# Substitutions in a nanobody against a bacterial reductase-domain protein

The surface this nanobody covers is made of a glycine-rich loop, a neighboring patch of phenylalanine and proline, several charged side chains and an exposed strand. It belongs to a bacterial pyrroline-5-carboxylate reductase catalytic N-terminal domain-containing protein.

Target sequence: MKLAFVGGTGPEGLGLAMRMALAGHEVAIGSRSTERGLEGATKVAEKVEGAKTSGGANAEVIPDADVVFLTFPYSGQEATLAALGSALDGKIVCNVVAPLEFQQGVGAVALNVPGNSALQESIKQLPNARIVSAFQNMSAEELQETEHPIDCDVLVCGRDVEAKQVVISLANQIQGVRGVDAGGPSQSRYVEMLTSLLININRKYKTQSSIKLVGLDGGH

Starting nanobody: EVQLVESGGGLVQPGGSLRLSCAASGFDFDDYAMSWVRQAPGKGLEWIGTISNGGSTDYNPSLKSLVTISRDNSKNTLYLQMNSLRAEDTATYYCAAGAAGFGTDDVDFLKYWGQGTTVTVSS

Modelled complex:
Amino acid sequence: MKLAFVGGTGPEGLGLAMRMALAGHEVAIGSRSTERGLEGATKVAEKVEGAKTSGGANAEVIPDADVVFLTFPYSGQEATLAALGSALDGKIVCNVVAPLEFQQGVGAVALNVPGNSALQESIKQLPNARIVSAFQNMSAEELQETEHPIDCDVLVCGRDVEAKQVVISLANQIQGVRGVDAGGPSQSRYVEMLTSLLININRKYKTQSSIKLVGLDGGH
Amino acid sequence: EVQLVESGGGLVQPGGSLRLSCAASGFDFDDYAMSWVRQAPGKGLEWIGTISNGGSTDYNPSLKSLVTISRDNSKNTLYLQMNSLRAEDTATYYCAAGAAGFGTDDVDFLKYWGQGTTVTVSS
């Protein structure tokens, strides 16, 4: 497939792109500028031998994509989606956003999102895009360590059943990862909040932890 | 209260060097990626570079040879070293914080901003 990564020059976007390139997909790194997107593509190609990569401005990488990943922070969601507008119409979009901040003495804290979840806000802003959420709980560091499997469930939320199955299939292609249908858009609030919990647990135990749902039998 | 306070700006001659500092308080500095952004008079915001909470740096390609970003987490301080300054480097320089793990080469991704410090490069 051709996979585009909007705002994909940061560690999270690059890490997901590296894993998808390792699975044999063509990956396109998007940024505010064409030059930055091209640099992101170079970093993926340096990490993954034989990767099929391209890069460009966000709007340049979307037309040919089968799936578009939103790999930017919550603070950038409204403005970035406004700038893209109808370019995402009819596209399968995977929203990776986990709204959080860091407070002194507390650590990671999930934000109160006025629209209930980053997923629901993105659906409301772009109602003609096929938006699901996933991958919020995966660390950029683990994603970029492409020689190691990631032992993790990825919880996929959304109303579009076909779009969820496509994203579940992509998650299952990351070594050690299982994609799980976690229900409708309102469930994304809980999954987005898991990121903050895992960050705090990881700090307490000085490790990289993840989640797995005990009692499920394999890939769904 | 989150505060980012830049210092070290001023008048410098072409070809000179300058080191800017940004003192951070009111948030967990160690957990944010920190960025420098500048705005020349009458121009838009231009991202200079970002240093992750782990110390990895990423630079605007057009400025990469001229700048170095560093951080001292024990002092909650961000630094920008600029060399071989030119008249076109005259700008207000801002310190900003964004979420770790994401790209901050888009200024819309930056959450906390300082008030800026002015650098003038003039004979």

Every structure and outcome here reflects a computer model's reading of the interface, and none was measured in a lab. Each variant is built on and compared with the parent, the best design so far. Residues are numbered sequentially along each chain, without an antibody numbering scheme.

## Y59W/D105W

What happens with tryptophans at binder positions 59 and 105?

Prediction: Binding is reduced. In the parent, CDR3 residue D105 hydrogen-bonds to target T9 and S31 and forms a salt bridge with target R36, which CDR2 residue Y59 only grazes. The variant cannot be placed reliably. Losing the aspartate is a plausible cause, though the two substitutions are not separated.

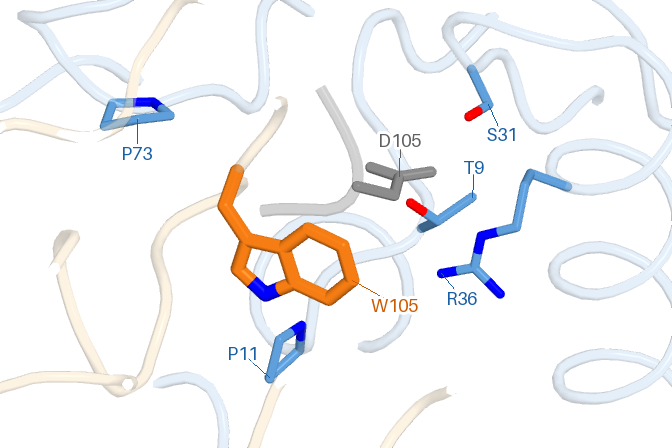
D105W overlaid on the parent's pose near target T9, S31 and R36, with the old side chain gray, the new one orange and target residues blue. Throughout, dashed lines are the polar contacts of just the one model drawn; the text follows the consensus of the predictions, so the two can differ.

## D28M/D31N

How does the binder fare with two CDR1 aspartates made neutral?

Prediction: A large gain in binding. Where D28 only brushes target F102 and Q104, M28 rests against target F102, Q103, Q104 and G107. N31 still touches target F102 but gives up the salt bridge to target R203. Methionine's flexible, nonpolar chain probably suits this stretch, although neither substitution is tested alone. D28M/D31N becomes the parent.

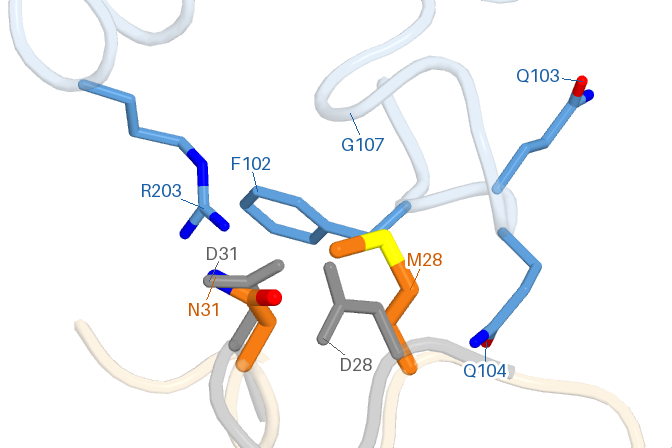
D28M/D31N beside target F102, Q103, Q104, G107 and R203.

## G103A/F109L

What if CDR3 gains a methyl group at 103 and trades a ring for leucine at 109?

Prediction: Binding is sharply reduced. Like the glycine, A103 only skims target G7, T9 and G10. L109 still meets target F72, P73 and G76, but loses phenylalanine's contact with target G7 and its backbone hydrogen bond to target S75. Binder D108 also leaves target A79. These losses suggest that leucine fills the site less well.

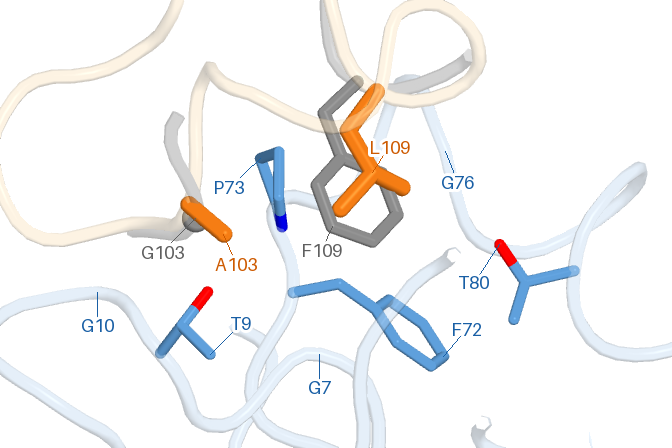
G103A/F109L among target G7, T9, G10, F72, P73 and G76.

## D105L

Can leucine stand in for the binder's D105?

Prediction: A large loss, with no dependable pose. Leucine is branched like aspartate, but its side chain can neither hydrogen-bond to target T9 and S31 nor pair with the charge of target R36. This single substitution suggests that the site needs the carboxylate's chemistry.

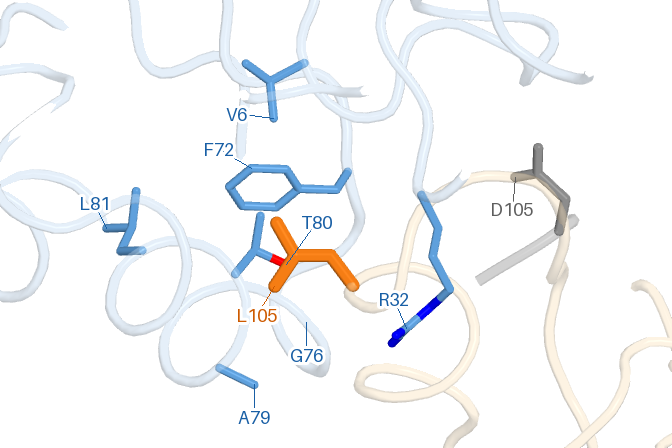
D105L overlaid on the parent's pose, with target R32, F72, G76 and A79.

## Y32K/A100K

What do lysines at binder positions 32 and 100 do?

Prediction: Binding falls steeply, and the binder's placement becomes uncertain. In the parent, CDR1 residue Y32 lies against target F102 and hydrogen-bonds to its backbone, while CDR3 residue A100 has no consistent contact. Lysine is unlikely to do both of tyrosine's jobs, though K100 may share the blame.

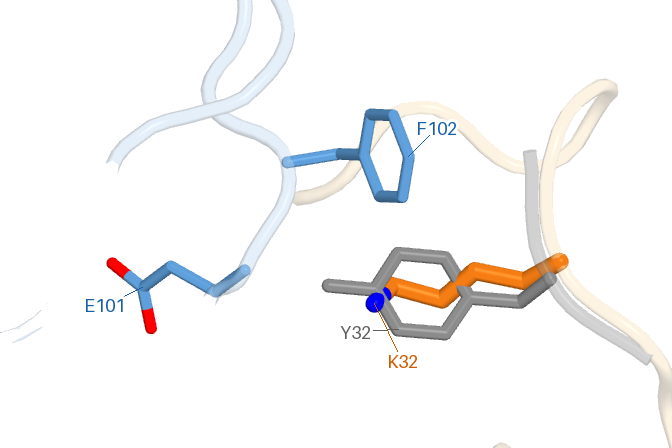
Y32K overlaid on the parent's pose beside target E101 and F102.

## G103E

How does glutamate fare in place of the binder's G103?

Prediction: Binding is reduced. Glycine hardly engages the target, whereas E103 presses against target G7, T9 and S31 and hydrogen-bonds to the latter two. However, binder D105 loses its own bonds to those same partners, and binder F109 loses target G7. The new contacts appear to come at the expense of existing ones.

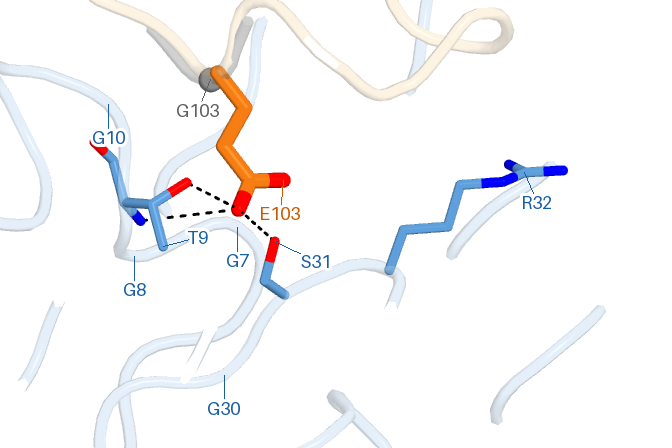
G103E with target G7, T9, G10, S31 and R32.

## S52T/G103A

What comes of pairing threonine at CDR2 position 52 with alanine at CDR3 position 103?

Prediction: A large loss in binding. In the parent, S52 has no stable target contact and G103 only grazes the glycine-rich loop. The variant has no trustworthy pose, and the contacts do not explain the result.

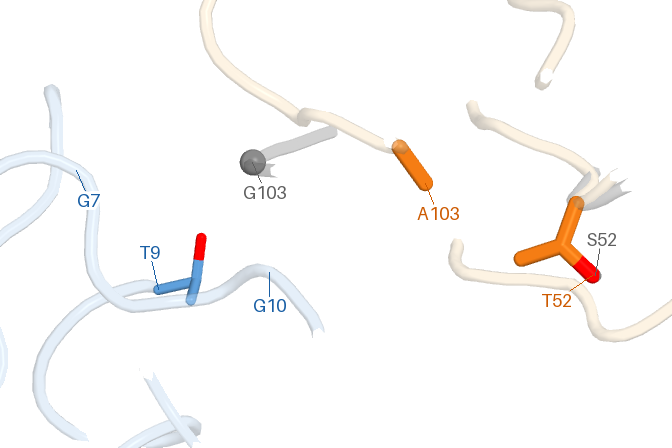
S52T/G103A overlaid on the parent's pose, with target G7, T9 and G10.

## G103S/D106W

What if CDR3 takes serine at 103 and tryptophan at 106?

Prediction: Binding is greatly reduced, and no clear pose emerges. The parent's D106 sits against target R32 in a salt bridge. Tryptophan removes that charge and adds bulk, a likely cost, but serine's effect beside the glycine-rich loop cannot be separated from it.

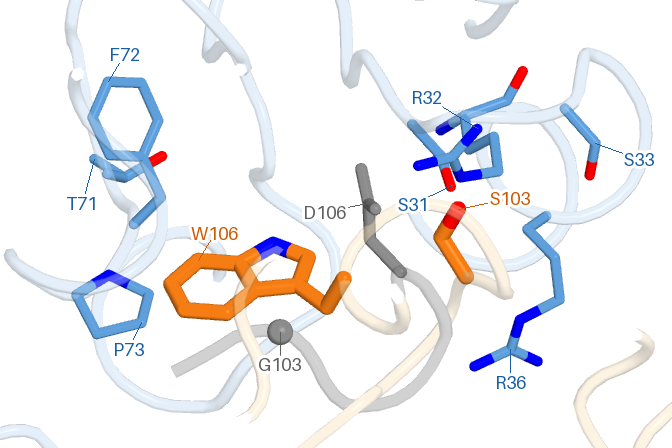
G103S/D106W overlaid on the parent's pose, with target S31, R32, R36 and F72.

## M28T/F109G

How does the binder respond to smaller residues at 28 and 109?

Prediction: Binding drops substantially, leaving no reliable placement. Threonine lacks methionine's reach across target F102, Q103, Q104 and G107. Glycine removes the ring that covers target G7, F72, P73 and G76. Two separate patches probably lose packing at once.

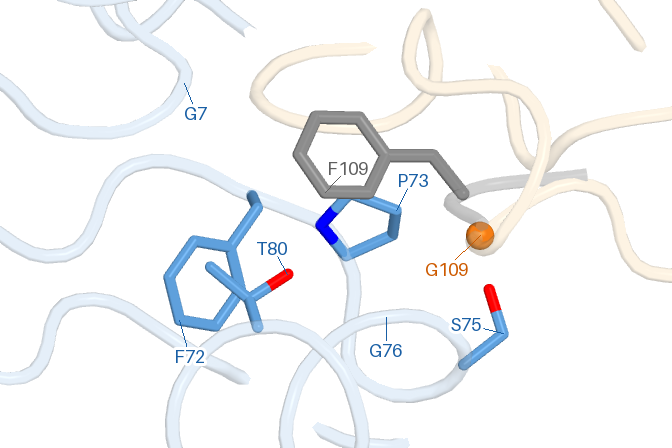
F109G overlaid on the parent's pose near target G7, F72, P73, S75 and G76.

## N31D/G101A

What happens when aspartate returns to binder position 31 and alanine enters at 101?

Prediction: Binding is improved. D31 stays against target F102 and restores the salt bridge to target R203. In CDR3, A101 keeps glycine's backbone-to-backbone hydrogen bond with target E12. The gain could come from the charge pair, a less flexible loop or both. The new parent differs from the start by D28M/G101A.

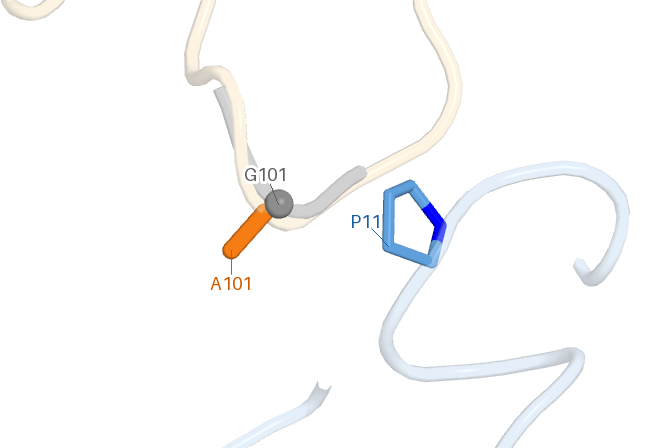
G101A beside target P11.

## D106Y/V107Q

Do tyrosine and glutamine suit CDR3 positions 106 and 107?

Prediction: A large loss, with the pose unresolved. Both parent residues meet target R32, D106 through a salt bridge and V107 only lightly. As with D106W, a neutral aromatic replaces the acid, which suggests that the charge matters, although both variants carry a second substitution.

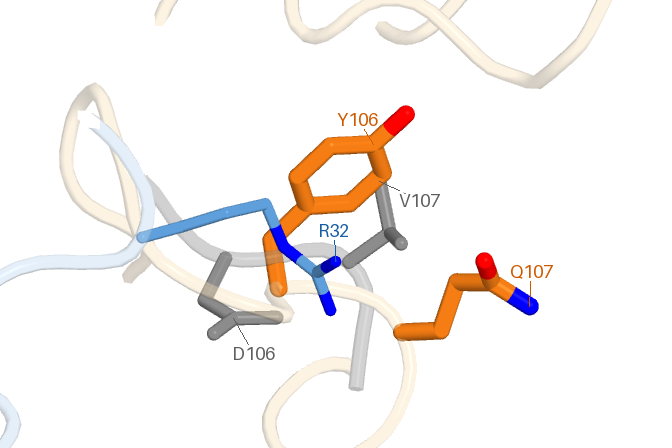
D106Y/V107Q overlaid on the parent's pose beside target R32.

## D108T/F109L

What do threonine at 108 and leucine at 109 do for CDR3?

Prediction: Binding is strongly reduced, and the complex has no convincing arrangement. The parent's D108 forms a salt bridge with target R32 and touches target A79. Threonine cannot supply that charge, and leucine offers no flat ring to target F72 and P73. Either change could contribute.

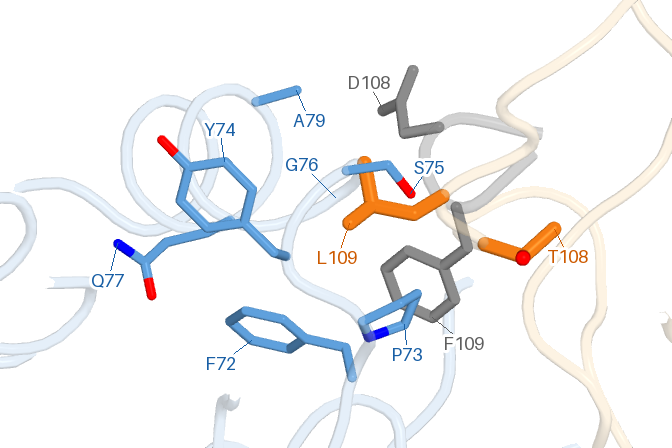
D108T/F109L overlaid on the parent's pose near target F72, P73, G76 and A79.

## F102L

Can leucine replace the binder's own F102, in CDR3?

Prediction: A large loss in binding. The parent's ring nestles against target E12, T71, F72 and P73, while the leucine variant cannot be positioned with confidence. Nonpolar character alone seems insufficient, so the ring's size and shape probably matter.

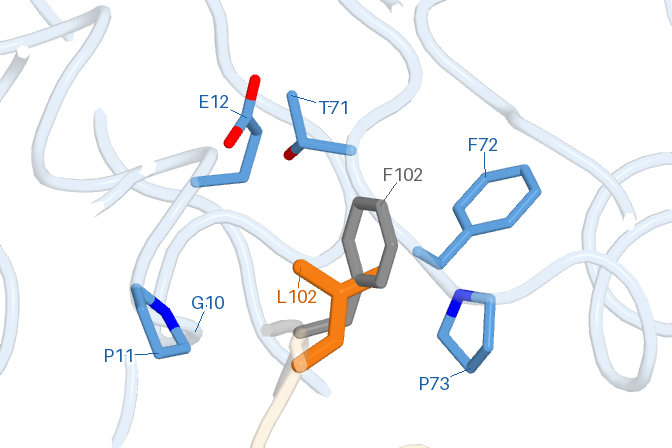
Binder F102L with target E12, T71, F72 and P73.

## G103A

What does alanine at binder position 103 do by itself?

Prediction: Binding is greatly improved, and the substitution is kept. In the current parent, G103 lightly touches target T9, G10 and P73. A103 does the same and also brushes target G7. Farther away, CDR2 residue D58 settles against target R36, gains a salt bridge to target K43 and no longer sits near the like charge of target E39.

The local contacts hardly explain so large a gain, but the methyl group may steady CDR3 or adjust how the binder sits. The earlier losses with G103A may therefore stem from its partners, F109L and S52T, though those variants also had a different parent.

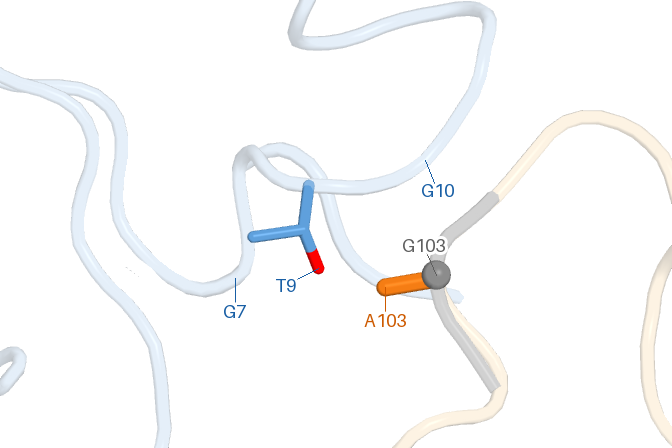
G103A beside target G7, T9 and G10.

## D28M/G101A/G103A

The best design overall carries D28M/G101A/G103A. Its predicted binding is much improved over the start, and its interface is modelled with confidence.

Final nanobody: EVQLVESGGGLVQPGGSLRLSCAASGFMFDDYAMSWVRQAPGKGLEWIGTISNGGSTDYNPSLKSLVTISRDNSKNTLYLQMNSLRAEDTATYYCAAGAAAFATDDVDFLKYWGQGTTVTVSS

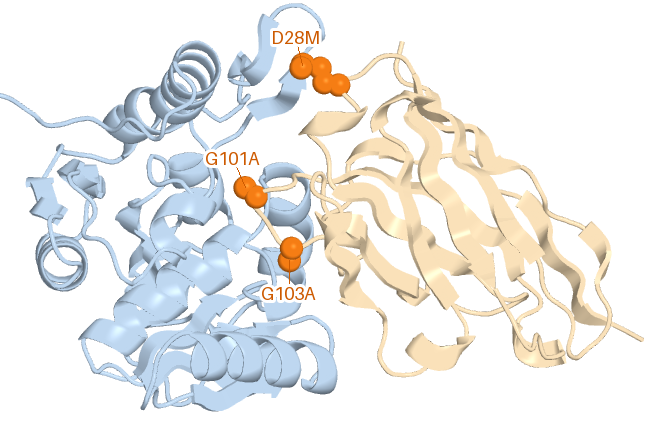
The final complex, with the target pale blue, the binder pale orange and the D28M/G101A/G103A side chains as orange spheres.

## What this target wants from a binder

The predictions favor a CDR3 that combines rings and acids. Binder F102 and F109 cover target F72 and P73. Binder D105 pairs with target R36 and hydrogen-bonds to target T9, while binder D106 and D108 pair with target R32. The evidence is most direct for binder F102 and D105, each changed alone. Small residues suit the spaces nearby, with alanine favored at binder position 103 and compatible with the backbone hydrogen bond at 101.

In CDR1, the favored combination is nonpolar M28 and aromatic Y32 against target F102, with acidic D31 facing target R203.

The predictions argue against swapping the CDR3 rings for leucine, neutralizing the CDR3 acids or introducing lysines at binder positions 32 and 100 together. They also disfavor glutamate at binder position 103, where it takes over contacts that its neighbors already make.